The target is PhnO from Runella, possibly a single domain of the protein: MPSIFLRRATPPDVTLIYSFLCELEEETFDFEQFNTIYNRNLLNPDCHYFLAFDHDRCVGYASVHAQWLLHHCGKVGEIQEMFVIPDYRSKGIGQLLIQQLFEVAQHENFEILEVTANKKRLDTHRFYERQGLERTHFKFVKKMK

The starting binder is an antibody Fv, with each chain numbered sequentially: VH: QVQLVQSGGGVVQPGRSLKLSCLASGYTFTDYAMNWVKQRPGRGLEWIGRINGNSGKLHYNQDFKDRFTISRDKSKNTLYLQMNSLRPEDTAVYYCARTDMLDLSDWGQGTLVTVSS VL: DIQMTQSPSTLSASVGDRVTITCKASENVYSFLSWYQQKPGKAPKLLIYGASDLKTGVPSRFSGSGSGTDFTLTISSLQPDDFATYYCGQDLTFPLTFGQGTKVEVK

Predicted complex (target, then binder):
């Protein structure tokens, strides 16, 4: 098993994370806007971004944003993205990344940790269920632009 | 190990059509975007287009989109380039290439197409 | 479209020389730049991605630097295997575009 190192993301990591999200979403985002949003979120103590490395190679990324929600009477974390490069999938890196997010949830006293997953990504659903997350809600979406 | 094995080239007359193939192995075909790149003899590289791995969404260089079509057969792990109404300036080596994190990380051996009048 | 301009077009060098190739983008491409090596009759080979990161298996004598519009590929001590044509390519926007190439040949 490769020796995997995790660390918090920093401002220079934006190009790595951009590349991951472009691959994950199969989109070509406006990088200048992406970079602006990323740097704003890094200043927010409720936004947590982690990278996974095999030596010098970045192989994975995970993020969680927290909000104080009245309905939960507490802090709720939402996993925003989870990505492992294809060559490193099924090698336990996703589990390492989500365990790091569980540690954040414990240290920050989250009431709940949630994620929304595309209904077509069945392997993603099975992964989260193995980690102890339950399917409980539907997400309804209206595009505004 | 990633391998991209190309076929389908040859000598054709102007105005004819040709379909190039690129057989992929050593990775999960639909996890990565695939590209076609043209190189005229003694010239540089021109990107033709890309097909995204999961969605199958297509992106074309405007210079090629009228006559060239990218497609694939997921069950055969094969990428295709359909070239129509061929012209002498289409004489080139055509490469397939896999995108890994935006770059063109793995390349096929190239397929020579010669369009002679 | 983002234009990529390399210099020089041809460079004569001897084994052991330090070789520097430059690439200029017509617009800011941040660090979304790759370097490729191509030998006659062969496919291009990715050397460097993200402006400065070496692809696995590429010798450490290759290095890349720069960001924005100005980029450099350096070979610290040229080896016989390094005589080839080198291309930069931007990876930020479609269409993907490449420099015209720099041929490194025996002096």
């Amino acid at each position: 098993m490769p020796s995997i190192f995790l660390r918090r993301a920093t401002p220079p990591d934006v190009t790595l994370i951009y590349s991951f999200l472009c691959e994950l979403e199969e989109e070509t985002f406006d990088f200048e806007q992406f970079n602006t949003i990323y740097n704003r979120n890094l200043l927010n103590p409720d936004c947590h971004y982690f990278l996974a490395f095999d030596h010098d190679r970045c192989v994975g990324y995970a993020s969680v944003h927290a909000q104080w929600l009245l309905h939960h009477c507490g802090k709720v974390g939402e996993i925003q993205e989870m990505f492992v490069i294809p060559d490193y999938r099924s090698k336990g890196i996703g589990q390492l990344l989500i365990q790091q997010l569980f540690e954040v949830a414990q240290h920050e006293n989250f009431e709940i940790l949630e994620v929304t997953a595309n209904k077509k990504r069945l392997d993603t659903h099975r992964f989260y269920e193995r980690q102890g997350l339950e399917r409980t809600h539907f997400k309804f979406v209206k595009k505004m632009k | 190990q990633v391998q991209l094995v190309q076929s389908g080239g040859g000598v054709v007359q102007p105005g004819r059509s040709l379909k190039l193939s690129c057989l992929a192995s050593g990775y999960t075909f639909t996890d990565y975007a695939m590209n076609w790149v043209k190189q005229r003899p003694g010239r540089g590289l021109e990107w033709i287009g890309r097909i995204n791995g999961n969605s199958g969404k297509l992106h074309y260089n405007q210079d090629f989109k009228d006559r060239f079509t990218i497609s694939r057969d997921k069950s055969k792990n094969t990428l295709y380039l359909q070239m129509n109404s061929l012209r002498p300036e289409d004489t080139a080596v055509y490469y397939c290439a896999r995108t890994d994190m935006l770059d063109l990380s793995d390349w096929g051996q190239g397929t020579l197409v010669t369009v002679s009048s | 479209d983002i234009q990529m301009t390399q210099s020089p077009s041809t460079l004569s060098a001897s084994v052991g020389d330090r070789v520097t190739i430059t690439c200029k983008a017509s617009e800011n491409v941040y660090s979304f730049l790759s370097w490729y090596q191509q030998k006659p009759g062969k496919a291009p080979k990715l050397l460097i991605y993200g402006a400065s990161d070496l692809k696995t298996g590429v010798p450490s004598r290759f290095s890349g630097s720069g960001s924005g519009t100005d980029f450099t590929l350096t070979i610290s001590s040229l080896q016989p295997d390094d005589f080839a044509t080198y291309y930069c390519g931007q990876d930020l926007t479609f269409p993907l575009t490449f420099g015209q190439g720099t041929k490194v040949e025996v002096k």

The site combines a helical face with neighboring loops. Heavy-chain CDR-H2 hydrogen-bonds to target Glu26, CDR-H1 meets target Pro86, Asp87 and Arg89, and CDR-H3 lies against the helix around target Ser19. The light chain covers target Thr15, Tyr18 and Phe31.

All structures and binding outcomes here are computed from modeled complexes, not measured. Each variant is compared with the baseline, the best design up to that point.

## Heavy-chain Leu102 to Ser

Leu102, in CDR-H3, rests against target Tyr18 and Ser19. Replacing it with Ser is predicted to weaken binding, and the baseline stays. The model cannot place this variant reliably, but a small polar side chain probably leaves bare the helix surface that leucine covers.

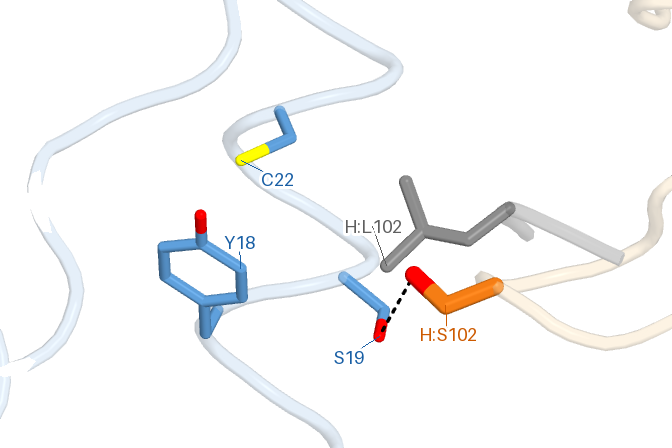
Heavy-chain Leu102 to Ser near target Tyr18, Ser19 and Cys22, with the old side chain gray, the new one orange and target residues blue. Each close-up shows one of several predicted models, with close polar atoms joined by dashes; a bond that most other predictions lack is treated as absent in the text.

## Light-chain Tyr30 to Glu

Tyr30, in CDR-L1, lies against target Phe31 and hydrogen-bonds to target Glu32. The Glu variant ranks lower and is dropped. Its pose is uncertain, though trading an aromatic ring for a negative charge plausibly suits neither neighbor.

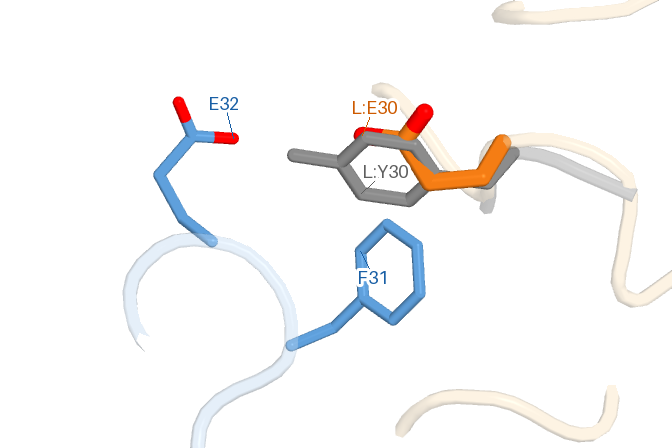
Light-chain Tyr30 to Glu beside target Phe31 and Glu32.

## Heavy-chain Asn52 to Gln

Asn52, in CDR-H2, sits against target Glu26. With Gln, the design is predicted to bind more tightly and becomes the baseline.

The longer amide keeps that contact. Elsewhere, heavy-chain Lys57 gains a salt bridge to target Glu27, while light-chain Tyr30 loses its hydrogen bond to target Glu32. The benefit may be indirect, with CDR-H2 settling better against the acidic loop.

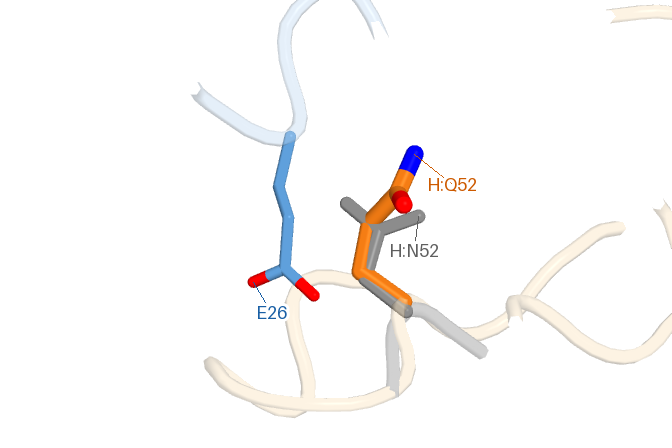
Heavy-chain Asn52 to Gln beside target Glu26.

## Substitutions in CDR-H2 and CDR-L1

This variant changes heavy-chain Gly53 to Leu, heavy-chain Lys57 to Asp and light-chain Tyr30 to Trp. The original residues supply, respectively, a backbone hydrogen bond to target Glu26, the salt bridge to target Glu27 and contact with target Phe31.

By the model, the combination is far less likely to bind, and none of it is kept. No dependable pose emerges. Asp could repel target Glu27, and Leu or Trp could crowd the interface, but their effects cannot be separated.

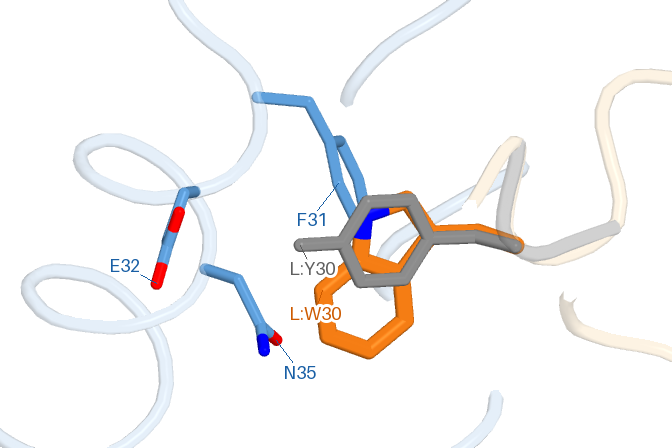
Light-chain Tyr30 to Trp, overlaid on the earlier design's pose, with target Phe31, Glu32 and Asn35.

## Heavy-chain Asn54 to Arg

Asn54 hydrogen-bonds to target Glu26 through its backbone. Substituting Arg leaves the ranking about level, so the baseline keeps Asn.

Arg preserves that bond, leans against Glu26 and hydrogen-bonds to the backbone of target Glu23 and Leu24. It also approaches target Arg89 and Arg121, where repulsion may cancel the gains.

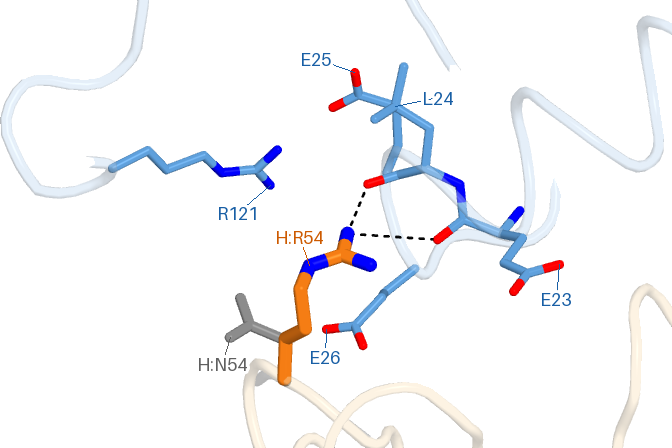
Heavy-chain Asn54 to Arg among target Glu23, Leu24, Glu25, Glu26 and Arg121.

## Light-chain Phe94 to Tyr

Phe94, in CDR-L3, only grazes target Thr28. Tyr is predicted to weaken binding sharply and is not retained. The variant has no reliable pose, and so light a contact does not explain why an added hydroxyl costs so much.

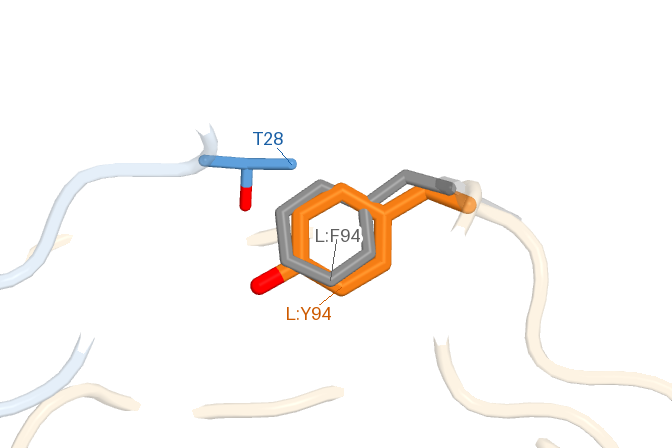
Light-chain Phe94 to Tyr near target Thr28.

## Light-chain Phe32 to Val

Phe32, in CDR-L1, nestles against target Thr15, Tyr18 and Phe31. The Val variant ranks far lower, so Phe stays. The model finds no convincing arrangement for the complex. Valine is hydrophobic too, but probably too short to span the patch that the ring covers.

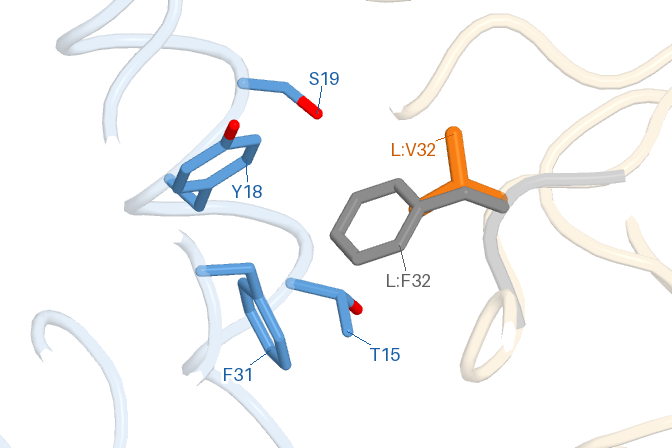
Light-chain Phe32 to Val, overlaid on the earlier design's pose, with target Thr15, Tyr18, Ser19 and Phe31.

## Substitutions in CDR-H2, CDR-H3 and CDR-L1

Here heavy-chain Asn54 to Arg joins heavy-chain Met101 to Leu and light-chain Ser31 to Thr. Asn54 has its backbone bond to target Glu26, and Ser31 brushes target Thr15. Met101 touches target Ser19, Phe20, Glu23, Phe83 and Ile85, with a backbone hydrogen bond to Glu23.

Together the substitutions are predicted to strengthen binding, and all three enter the baseline.

Leu101 keeps the helix contacts and backbone bond but no longer reaches target Phe83 or Ile85. Arg54 makes the same hydrogen bonds as when tried alone, now near target Arg121 but not Arg89. Thr31 still only brushes target Thr15. Since Arg54 alone was neutral, the gain probably involves one or both of the others, but neither is isolated.

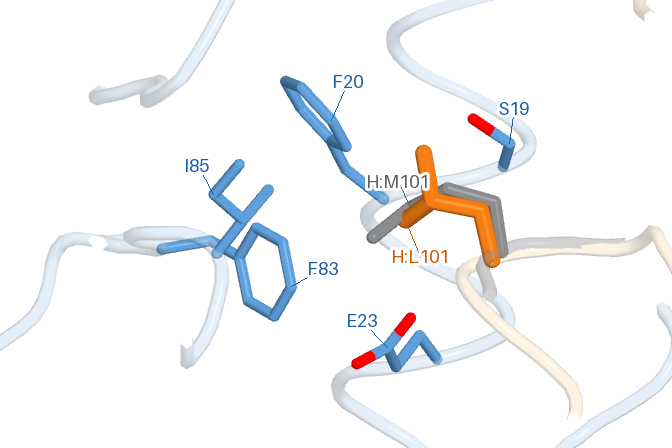
Heavy-chain Met101 to Leu with target Ser19, Phe20, Glu23, Phe83 and Ile85.

## Heavy-chain Asp100 to Thr

Asp100, in CDR-H3, forms a salt bridge with target Arg57 but also sits near the like charges of target Glu23 and Asp87. Thr makes little difference to predicted binding and is not adopted.

It has no lasting target contact, while light-chain Leu92 picks up target Tyr18. Losing the attraction and the repulsion together may be an even trade.

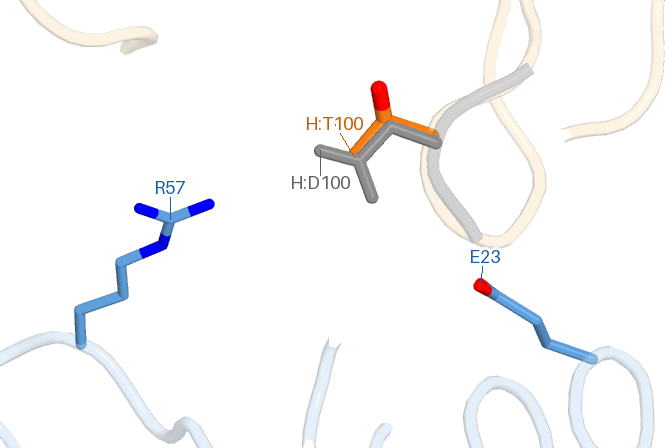
Heavy-chain Asp100 to Thr near target Glu23 and Arg57.

## Substitutions in CDR-H3, CDR-L1 and CDR-L3

This variant combines heavy-chain Asp100 to Glu with light-chain Thr31 to Val and Leu92 to Phe. Asp100 has the mixed charged surroundings just described, Thr31 skims target Thr15, and Leu92 contacts target Phe31.

The design is predicted to bind much more weakly and is discarded. Its pose is unresolved. A longer acid near target Glu23 or a bulkier group against target Phe31 could be responsible, but no single substitution can be blamed.

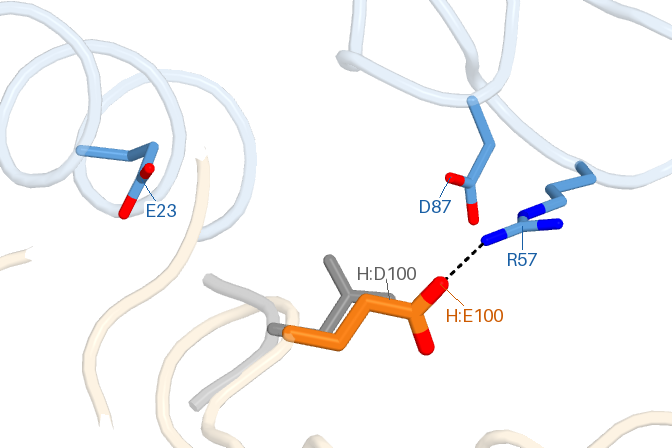
Heavy-chain Asp100 to Glu with target Glu23, Arg57 and Asp87.

## Light-chain Thr93 to Lys

Thr93, in CDR-L3, makes no consistent contact with the target. The Lys variant ranks higher and becomes the baseline.

Lys makes none either, but neighboring Leu92 now reaches target Tyr18. That contact also appeared in the neutral heavy-chain Thr100 variant, so it is an incomplete explanation. Added positive charge may suit this acidic site from a distance.

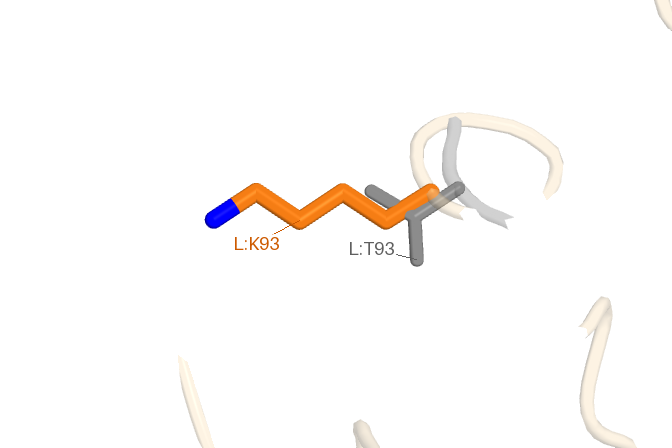
Light-chain Thr93 to Lys, with no target residue close enough to draw.

## Light-chain Tyr30 to Met

In this baseline, Tyr30 touches target Phe31 without the hydrogen bond to Glu32. Met makes the design less likely to bind, by the model, and Tyr remains.

Met contacts both target Phe31 and Glu32, and heavy-chain Leu101 reaches target Phe83. Despite the added contacts, a flexible chain may be a poorer partner for Phe31 than a flat ring.

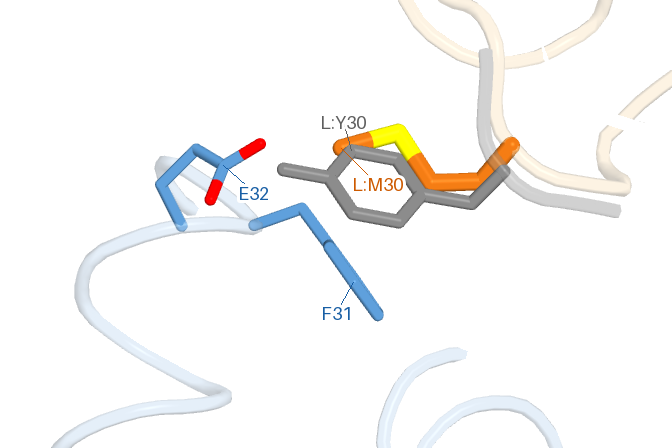
Light-chain Tyr30 to Met beside target Phe31 and Glu32.

## Heavy-chain Asp103 to Lys

Asp103, in CDR-H3, has no persistent target contact. Reversing its charge with Lys is predicted to strengthen binding, and the substitution is carried forward.

Lys also stays clear of the target. Heavy-chain Leu102 gains contact with target Cys22, while heavy-chain Tyr32 loses its hydrogen bond to target Asp87 and Arg54 loses its bond to the target Glu23 backbone. A shift in the loop, or a better overall charge match, may outweigh those losses.

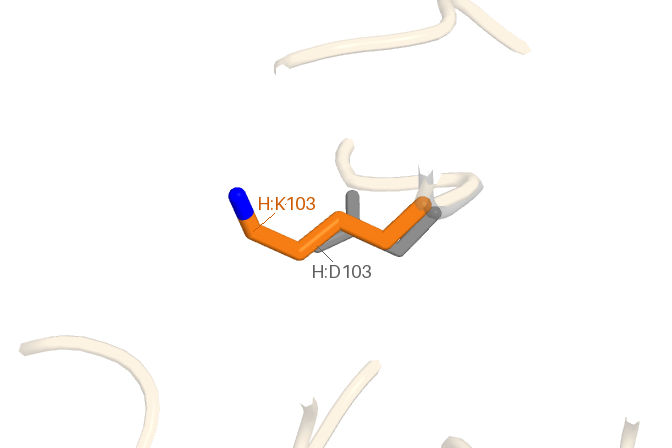
Heavy-chain Asp103 to Lys, with no target residue close enough to draw.

## Light-chain Tyr30 to Leu

Tyr30 still rests on target Phe31. With Leu, predicted binding weakens and the baseline holds.

Leu keeps that contact, but light-chain Leu92 loses its own with target Phe31. Alongside the Glu and Met results, this suggests that tyrosine's ring offers a fit that hydrophobicity alone does not.

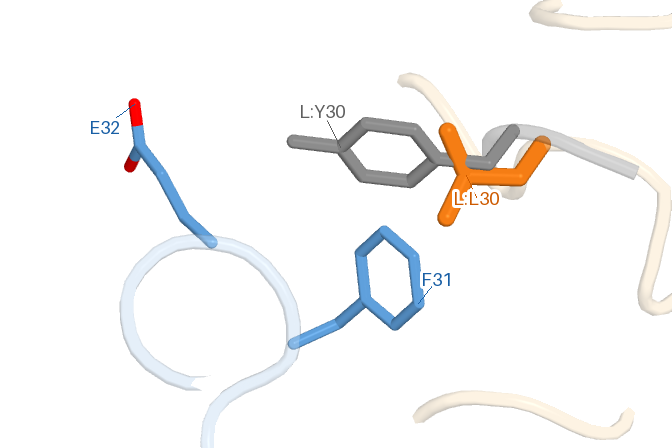
Light-chain Tyr30 to Leu beside target Phe31 and Glu32.

## Light-chain Phe32 to Asp

Phe32 continues to cover target Thr15, Tyr18 and Phe31. The Asp variant ranks far lower and is set aside.

Asp holds none of these contacts. Heavy-chain Leu102 also loses target Cys22, although heavy-chain Arg54 regains its bond to the target Glu23 backbone. As with Val, the likely problem is the missing broad nonpolar surface, here compounded by a charge.

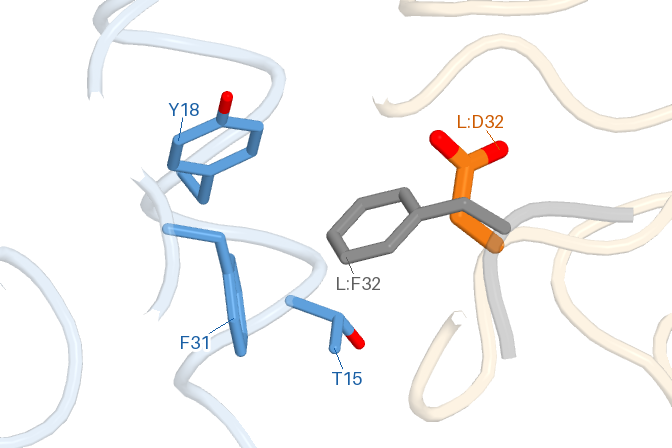
Light-chain Phe32 to Asp with target Thr15, Tyr18 and Phe31.

## Heavy-chain Asp100 to Thr in a new context

Asp100 now sits near target Glu23, without its earlier salt bridge. The Thr variant again ranks about the same, so Asp stays. Thr only just reaches target Glu23, and removing the like charge brings no clear gain, suggesting that this repulsion is mild.

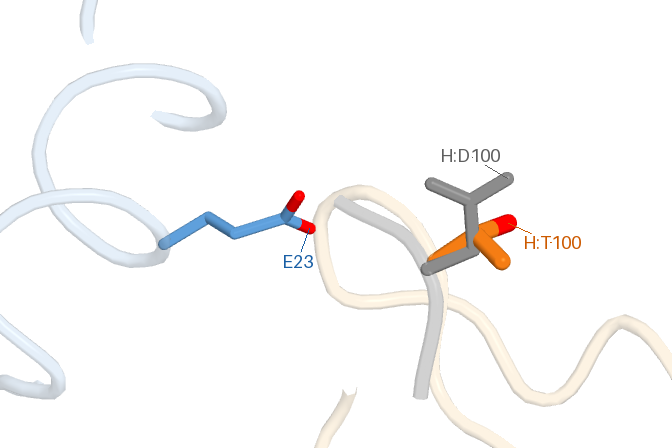
Heavy-chain Asp100 to Thr beside target Glu23.

## The resulting design

The best design carries heavy-chain Gln52, Arg54, Leu101 and Lys103, with light-chain Thr31 and Lys93. It ranks far higher than the start, and its interface is modeled with confidence.

Its sequences are: VH: QVQLVQSGGGVVQPGRSLKLSCLASGYTFTDYAMNWVKQRPGRGLEWIGRIQGRSGKLHYNQDFKDRFTISRDKSKNTLYLQMNSLRPEDTAVYYCARTDLLKLSDWGQGTLVTVSS VL: DIQMTQSPSTLSASVGDRVTITCKASENVYTFLSWYQQKPGKAPKLLIYGASDLKTGVPSRFSGSGSGTDFTLTISSLQPDDFATYYCGQDLKFPLTFGQGTKVEVK

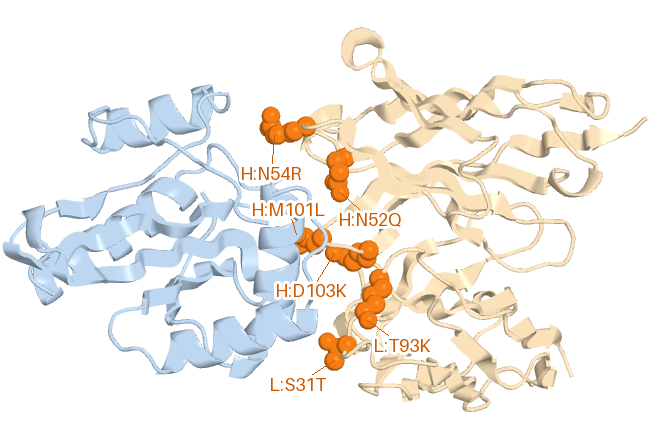
The whole final complex, with the target pale blue, the binder pale orange and side chains that differ from the start as orange spheres.

## What this target wants

The predictions favor nonpolar cover for the target's helical face. Light-chain Phe32 spans target Thr15, Tyr18 and Phe31, flanked by light-chain Tyr30 and Leu92. Heavy-chain Leu101 and Leu102 cover the helix from target Tyr18 to Glu23. Keep the rings at light-chain 30 and 32, and a substantial hydrophobic side chain at heavy-chain 102.

At the acidic loop, the favored design has polar partners: heavy-chain Gln52 against target Glu26, hydrogen bonds to it from heavy-chain 53 to 55, and heavy-chain Lys57 paired with target Glu27. Heavy-chain Asp31 pairs with target Arg89. Lysine is also favored just off the interface, at light-chain 93 and heavy-chain 103, while heavy-chain 100 accepts Asp or Thr.

The models argue against small or acidic replacements in the nonpolar patch, and against Tyr at light-chain 94. Extra contacts alone are a poor guide, since they also appear in variants that rank no higher.